# Recognition of a helix and loop on cytidine deaminase

A lysine, with its long hydrocarbon stem and charged tip, stood midway along the first helix of the target, a bacterial cytidine deaminase. That helix and a loop from much later in the chain formed the site for a helical minibinder of 94 residues. Every structure and binding outcome here came from prediction, not measurement.

Target sequence: MNKQQTLRLLKKAAAASEKAYAPYSNFHVGAAILTDDGSVFTGCNVENASYGLTNCAERTAVFSAVAAGQKKIAAVAIAAPQAVPYPCGACRQVLSEFGSPETLVFVAKTTRLSSFEQFTLGDLLPMNFKF

Starting binder sequence: SNTAAILRFFKGNDELREELNTQADDVVDDEVIDAAIDYADDNPDASIDEAARYFAEEIHAAYERKGIKPEVSLKLAADIVRDILELAEERLNQ

In silico complex, binder last:
Amino acid sequence: MNKQQTLRLLKKAAAASEKAYAPYSNFHVGAAILTDDGSVFTGCNVENASYGLTNCAERTAVFSAVAAGQKKIAAVAIAAPQAVPYPCGACRQVLSEFGSPETLVFVAKTTRLSSFEQFTLGDLLPMNFKF
Amino acid sequence: SNTAAILRFFKGNDELREELNTQADDVVDDEVIDAAIDYADDNPDASIDEAARYFAEEIHAAYERKGIKPEVSLKLAADIVRDILELAEERLNQ
């Protein structure tokens, strides 16, 4: 992906963060998934009073993509206003189910998208769990 | 005012203008920036936060004049402008 394509995906993630339901942490995260066919799916974190039931932005976006019949992801962009939102281990594992070691991961603050950080899933989960 | 000085420094800083326009779809021109400077001149006690909220409204007005639907909410636009003006303040005070 070139820089313009990356920034467009990050802008969608930033817009999605505005929709977050985060009354407990006040940490609003948005994600945008680019599928192999070029479709884009967004998600935001949805917290629950029972914290084990909280769902992250990237999982919300992936689940929306799968529900729409898309099972291969090429890239994910994650944005938050408060801090650079690195995906947790559980979210990395969920992404790897539908991605590959080459799947791109972009993270940024919503106010500084041009300063995004780039990883591959291979960088983030070098020994992923597989059956 | 200090805010007006920060905005004038921002106006002359191509790097910071490019950063804002990357997220604002290049709608931020001299007219938009001058409106924000005029606000700060007319409101000498305005904080960076107050000026950023005004600037964000002018950004949305610029989108409207160009017939472009903004993907950036007023709140997010204000947050972006505030962050960039804080960087401008840091550089001005060096």
């Amino acid at each position: 992906m070139n820089k313009q394509q990356t920034l467009r995906l990050l802008k969608k993630a930033a817009a999605a963060s505005e929709k977050a339901y985060a009354p407990y942490s006040n940490f609003h995260v948005g994600a945008a998934i680019l599928t192999d066919d070029g479709s884009v799916f967004t998600g935001c974190n949805v917290e629950n009073a029972s914290y084990g039931l909280t769902n992250c932005a990237e999982r919300t976006a992936v689940f929306s993509a799968v529900a729409a019949g898309q099972k291969k992801i090429a890239a994910v962009a994650i944005a938050a206003p408060q801090a650079v939102p690195y995906p947790c281990g559980a979210c990395r594992q969920v992404l790897s189910e539908f991605g590959s070691p080459e799947t791109l991961v972009f993270v940024a603050k919503t106010t500084r998208l041009s300063s995004f950080e780039q990883f591959t899933l291979g960088d983030l989960l070098p020994m992923n769990f597989k059956f | 005012s200090n805010t007006a000085a920060i905005l004038r420094f921002f106006k002359g800083n191509d790097e910071l203008r490019e950063e804002l326009n990357t997220q604002a779809d290049d709608v931020v021109d001299d007219e938009v920036i001058d409106a924000a400077i005029d606000y700060a001149d007319d409101n000498p006690d305005a904080s960076i936060d107050e000026a950023a909220r005004y600037f964000a409204e002018e950004i949305h007005a610029a989108y409207e004049r160009k017939g472009i639907k903004p993907e950036v909410s007023l709140k997010l636009a204000a947050d972006i402008v505030r962050d960039i003006l804080e960087l401008a303040e840091e550089r001005l005070n060096q």

In the starting model, binder Thr22 and Asp25 engaged that lysine, Lys11, while binder Ser73 hydrogen-bonded to target Glu18. The binder's Glu19, Gln23, Ile80, Asp83 and Leu87 met the target loop from Thr110 to Ser114. Each candidate carried substitutions in the best binder so far, called the parent sequence.

## The contacts with the target loop

The first candidate combined p.Glu19Lys, p.Leu76Asn and p.Asp83Gln, which made predicted binding much weaker. Binder Glu19 had hydrogen-bonded to target Ser114, Asp83 had formed a salt bridge with target Arg112, and Leu76 had only grazed the site. Losing acidic groups beside a basic surface may have hurt, but the candidate could not be placed reliably, so its contacts were unknown.

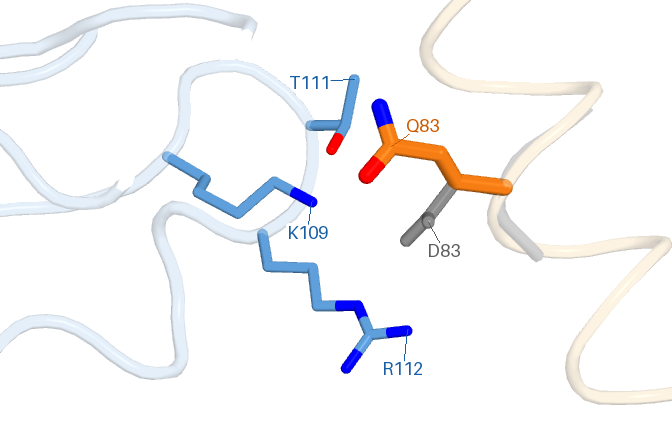
The p.Asp83Gln substitution is overlaid on the parent pose, with the old side chain gray, the new one orange, and target Lys109, Thr111 and Arg112 blue. Throughout, dashed lines are the polar contacts of just the one model drawn; the discussion ignores those that don't recur across predictions.

Together, p.Gln23Gly, p.Asp83Pro and p.Leu87Val probably impaired binding severely, according to the prediction. Binder Gln23 had bonded to the backbone of target Thr110 and Leu113, while Asp83 and Leu87 had met target Arg112. No dependable pose emerged. Glycine and proline both tend to destabilize helices, so the fold may have suffered along with the contacts.

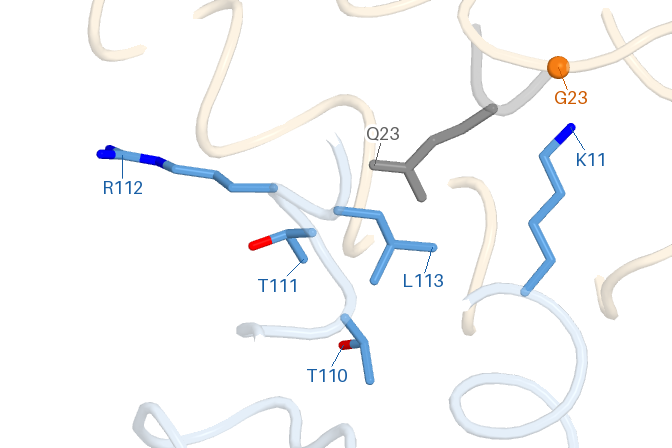
The p.Gln23Gly substitution is overlaid on the parent pose beside target Lys11 and Thr110 to Leu113.

For p.Glu19Met, p.Asp42Asn and p.Leu76Thr, the computed effect on binding was unfavorable. Methionine lacked the carboxylate that had bonded to target Ser114, whereas binder Asp42 had no stable partner and Leu76 only marginal ones. The new pose was too uncertain to explain the decline.

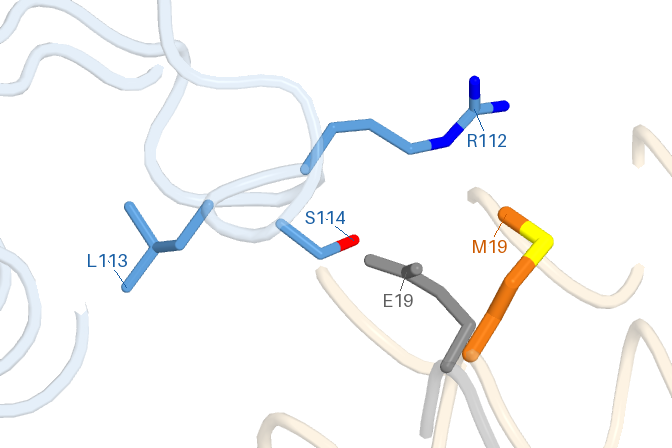
The p.Glu19Met substitution is shown with target Arg112, Leu113 and Ser114.

## Position 23 in the binder's second helix

On its own, p.Gln23Leu made predicted binding much stronger. Glutamine had bonded to the target loop's backbone. Leucine, whose side chain could not, lay against target Leu7 and Lys11 in a shifted pose. Binder Glu19 now paired with target Lys3 and touched target Leu7, and binder Thr22 met target Gln4.

Nonpolar packing along the target helix apparently outweighed the losses, which included the bond from binder Thr22 to target Lys11 and the contact of binder Ile80 with target Thr111. This candidate became the parent sequence.

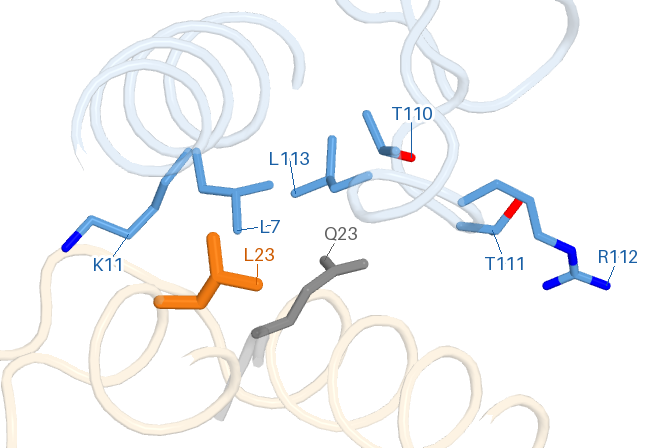
The p.Gln23Leu substitution is shown with target Leu7, Lys11 and Thr110 to Leu113.

## The binder's fifth helix

In the model, p.Asp79Gln, p.Asp83Glu and p.Leu87Thr probably impaired binding greatly. In the shifted parent, binder Asp83 had rested on target Thr111 and Arg112, bonding to the backbone of Leu113 and Ser114 and to the Ser114 side chain. The longer glutamate kept the backbone bonds and gained a salt bridge to target Arg112, but lost the Thr111 contact and the side-chain bond. Binder Gln79 still touched target Thr111, and Thr87 gave up only a faint contact. A poorer fit at position 83 was plausible, though not isolated.

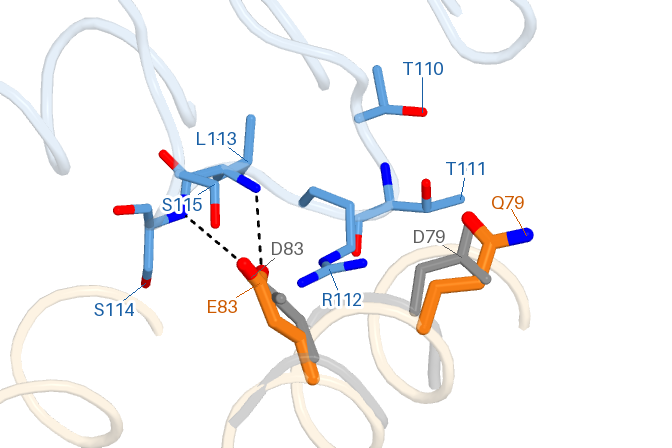
The p.Asp83Glu and p.Asp79Gln substitutions are shown against target Thr110 to Ser115.

The predicted effect of p.Asp83Ser alone was unfavorable for binding. Serine merely brushed target Thr111 and Arg112, and the hydrogen bonds to the loop disappeared. This suggested that aspartate had the reach and the acceptor oxygens to gather the loop's backbone and hydroxyl donors.

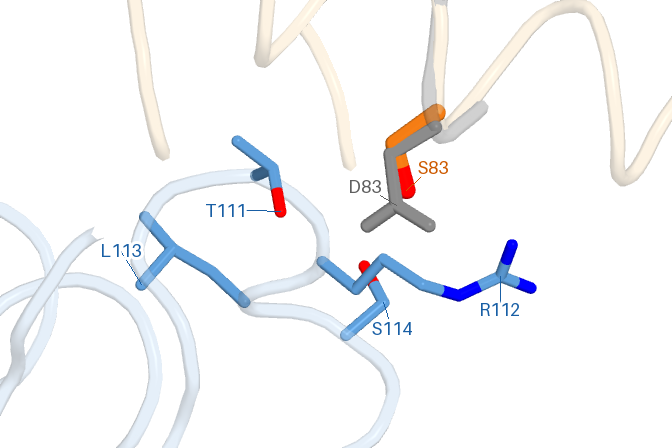
The p.Asp83Ser substitution is shown beside target Thr111 and Arg112.

## The binder's first two helices

Combining p.Thr22Val, p.Leu23Thr and p.Glu58Gln made modelled binding weaker. Binder Val22 lost threonine's hydrogen bond to target Gln4 but lay against Gln4 and Arg8. Binder Thr23 touched target Lys11 and added a backbone hydrogen bond there, yet no longer reached target Leu7, a possible cause of the decline. Binder position 58, in the fourth helix, stayed outside the interface.

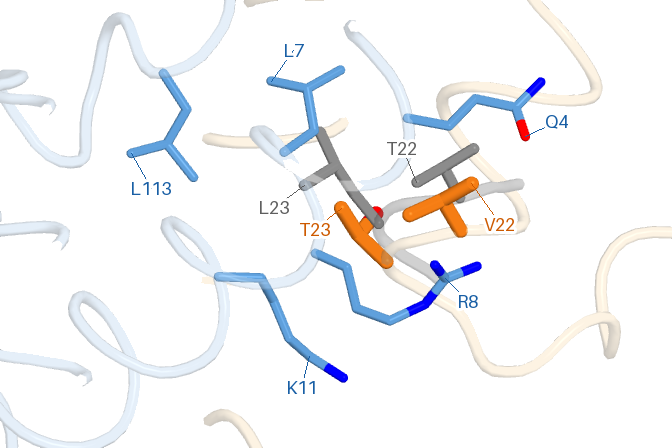
The p.Thr22Val and p.Leu23Thr substitutions are shown with target Gln4, Leu7, Arg8 and Lys11.

The substitution p.Asn2Arg probably made no difference to predicted binding. Neither side chain, at the start of the binder's first helix, held a lasting contact with the target. The parent sequence was retained.

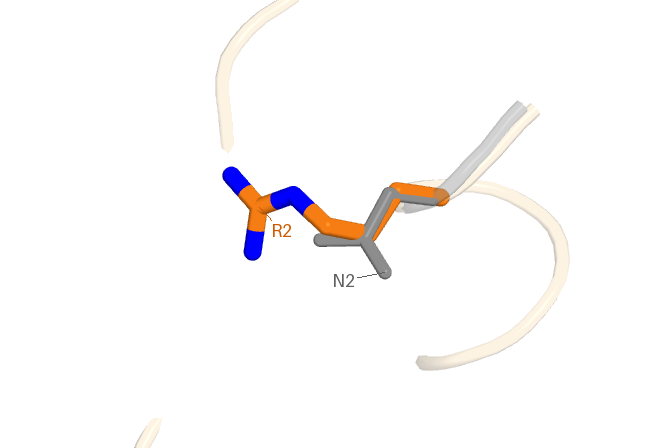
The p.Asn2Arg substitution is shown with no target residue near enough to draw.

## The binder loop opposite target Glu18

For p.Ser73Asp, the computed effect on binding was strongly unfavorable. Serine had hydrogen-bonded to target Glu18, whereas aspartate brought a second negative charge against it. Repulsion and the missing bond likely outweighed new contacts elsewhere, such as binder Thr22 on target Arg8.

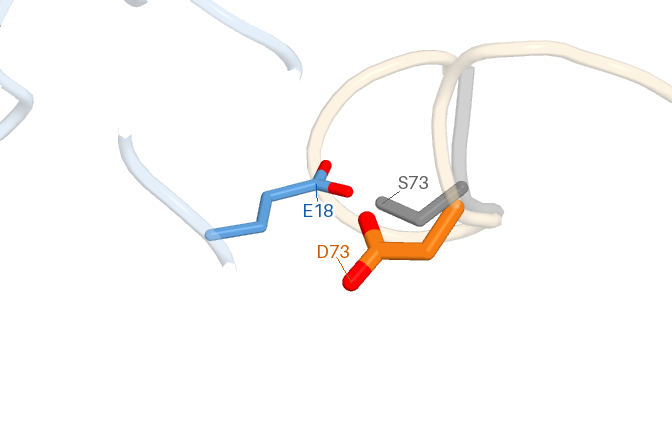
The p.Ser73Asp substitution is shown beside target Glu18.

At the same position, p.Ser73Tyr made predicted binding much weaker. The ring lay on target Lys11 instead of bonding to Glu18. Binder Glu71 lost its salt bridges to target Lys11 and Lys12, and binder Leu23 left target Leu7. With the aspartate result, this implied a preference for a small, neutral hydrogen-bond donor.

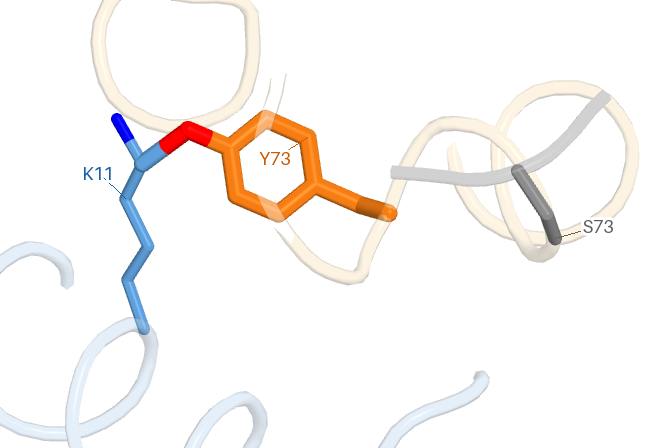
The p.Ser73Tyr substitution is shown near target Lys11, with the parent overlaid on the new pose.

## The surface around target Leu7

Together, p.Leu7Ile, p.Glu19Met and p.Thr22Val probably improved binding, by the prediction. Binder Met19 gave up the salt bridge to target Lys3 but stayed on target Leu7. Binder Val22 traded a hydrogen bond for broader packing across target Gln4, Leu7 and Arg8. The binder's own residue 7 had no steady target contact before or after.

A more continuous nonpolar patch may have explained the gain, although no substitution was tested alone. All three entered the parent sequence.

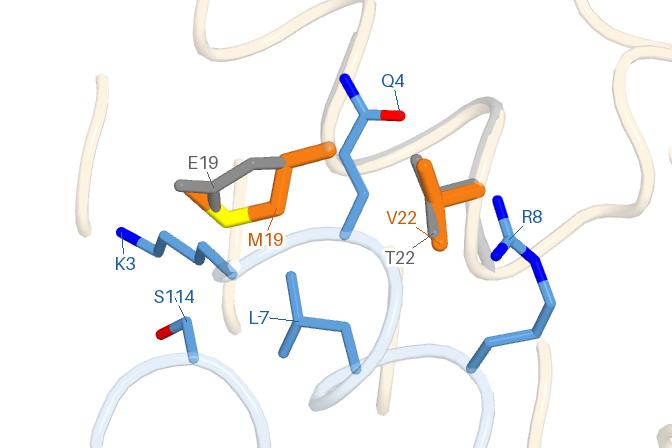
The p.Thr22Val and p.Glu19Met substitutions are shown with target Lys3, Gln4, Leu7 and Arg8.

The modelled effect of p.Leu23Thr alone was unfavorable for binding. Threonine kept contact with target Lys11 but not target Leu7. Binder Val22 also left that leucine, and binder Asp25 lost its salt bridge to target Lys11. The shorter, more polar side chain seemed unable to span both target residues.

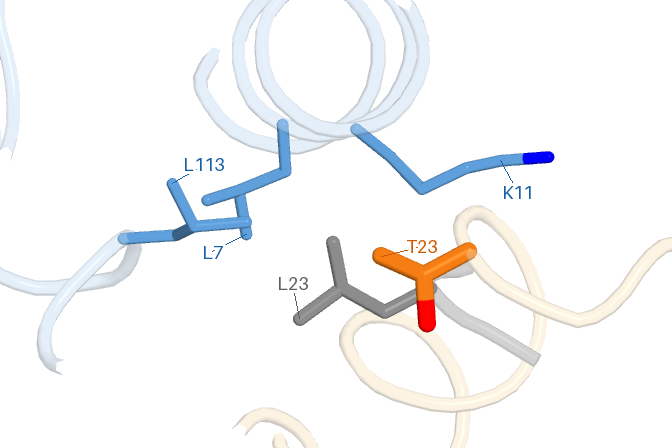
The p.Leu23Thr substitution is shown with target Leu7, Lys11 and Leu113.

## Across the target helix and loop

The set p.Ser73Lys, p.Leu76His and p.Asp83Asn made predicted binding much weaker. Binder Lys73 touched target Glu18 but hydrogen-bonded to it only through backbone. Binder His76 left target Ala14 and Ala15, which leucine had covered. Binder Asn83 kept the backbone bond to target Ser114 and reached Ser115, but lost the bonds to Leu113 and the Ser114 side chain. Any of these changes could have contributed.

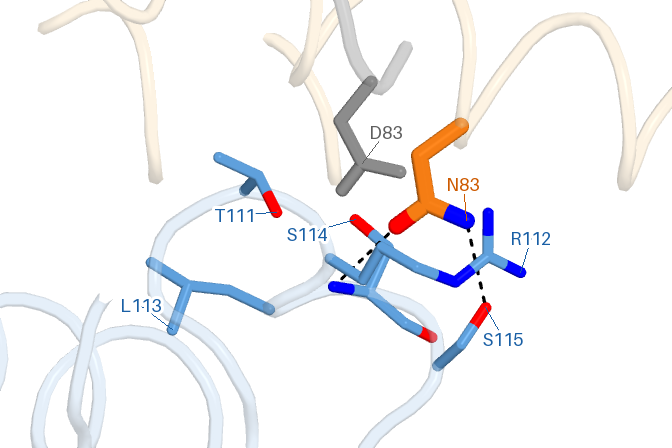
The p.Asp83Asn substitution is shown against target Thr111 to Ser115.

As computed, p.Leu23Thr, p.His60Ile and p.Val81Ile probably impaired binding severely. Binder Thr23 lost target Leu7 and only skimmed Lys11, from which binder Glu71 and Val72 also disengaged. Binder positions 60 and 81 had no stable target contacts, so any cost beyond that of threonine was presumably indirect, perhaps through the binder's internal packing.

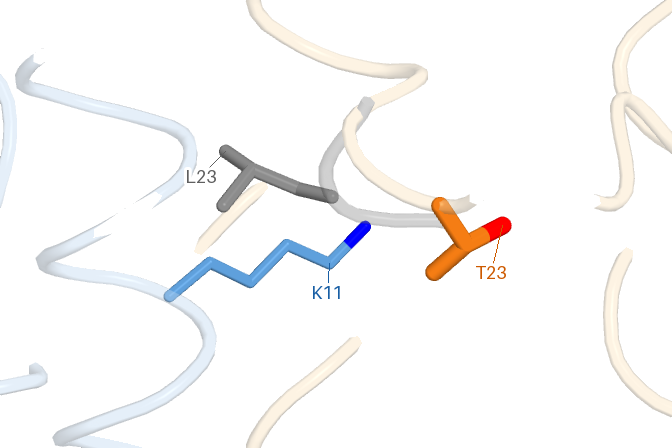
The p.Leu23Thr substitution is shown near target Lys11, with the parent overlaid on the new pose.

For p.Leu23Tyr, p.Ser73Gly and p.Asp83Val, the predicted effect on binding was strongly unfavorable. The pose shifted, with binder Tyr23 bonding to the target backbone from Thr110 to Leu113, and neither it nor Met19 covered target Leu7. Binder Val83 kept only its contact with target Thr111, and Gly73 offered target Glu18 only a backbone bond. Tyrosine's new hydrogen bonds evidently did not compensate.

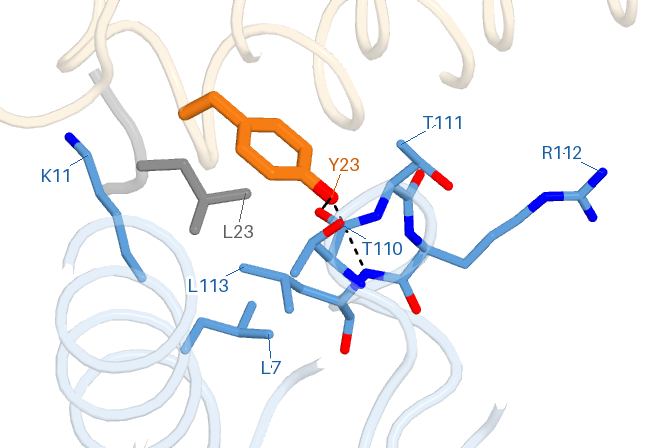
The p.Leu23Tyr substitution is shown with target Leu7, Lys11 and Thr110 to Leu113.

Introducing p.Met19Glu, p.Leu23Gln and p.Asp83Glu made modelled binding much weaker. The pose moved as the restored binder Glu19 and Gln23 returned to target Ser114 and Leu113, leaving target Leu7. Binder Glu83 exchanged aspartate's backbone bonds for a salt bridge to target Lys109 and a hydrogen bond to Thr111. The polar residues at 19 and 23 appeared to favor an arrangement like the starting one.

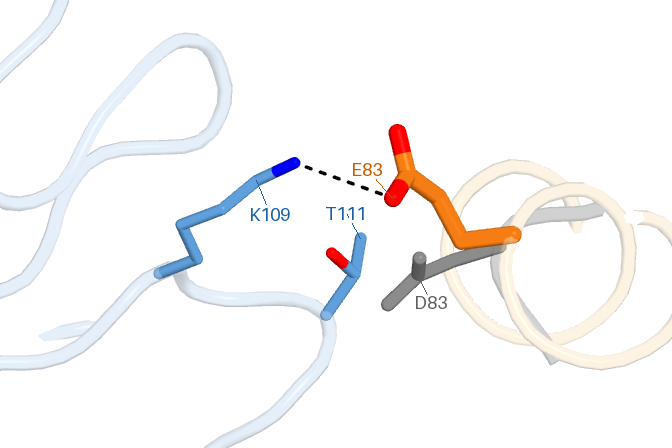
The p.Asp83Glu substitution is shown near target Lys109 and Thr111, with the parent overlaid on the new pose.

## The target's paired alanines

The substitution p.Leu76Ser probably impaired predicted binding. Leucine, in the binder's fifth helix, had covered target Ala14 and Ala15. Serine instead hydrogen-bonded to target Glu18, while binder Leu23 and Val72 slipped off target Lys11. The new polar bond seemed a poor exchange for that packing.

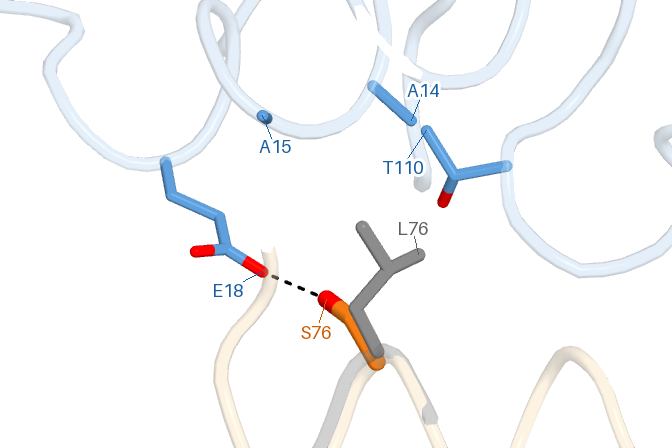
The p.Leu76Ser substitution is shown with target Ala14, Ala15, Glu18 and Thr110.

## The interface as a whole

The best design carried p.Leu7Ile, p.Glu19Met, p.Thr22Val and p.Gln23Leu. Its interface was modelled with confidence, and its predicted binding far surpassed that of the start.

Final binder sequence: SNTAAIIRFFKGNDELREMLNVLADDVVDDEVIDAAIDYADDNPDASIDEAARYFAEEIHAAYERKGIKPEVSLKLAADIVRDILELAEERLNQ

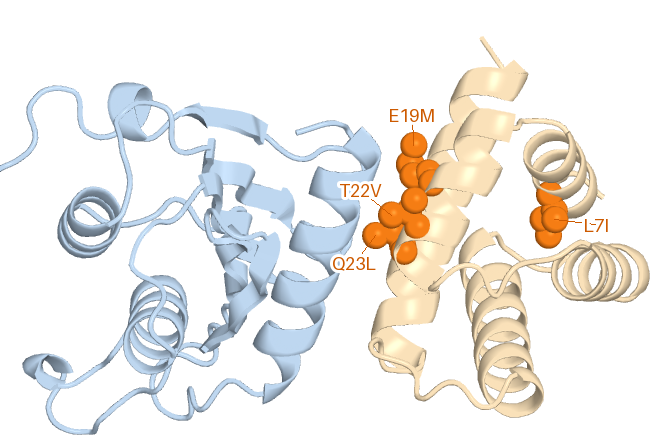
The final complex is shown with the target pale blue, the binder pale orange, and side chains that differ from the start as orange spheres.

The predictions favored a nonpolar face against the target helix. Its clearest element was leucine at binder position 23, spanning target Leu7 and Lys11. Binder Met19 and Val22, supported only as part of a group, extended that face, and Leu76 covered target Ala14 and Ala15.

Around it, the predictions favored short polar side chains: aspartate at binder position 83 for the target loop at Leu113 and Ser114, and serine at 73 for target Glu18. The binder's Glu15, Asp25, Glu71 and Glu86 paired with basic target residues, although none was varied.

The changes to avoid, on these predictions, were polar residues at binder positions 23 and 76, an acidic or bulky residue at 73, and replacement of Asp83. New hydrogen bonds or salt bridges did not rescue candidates that gave up this packing and fit.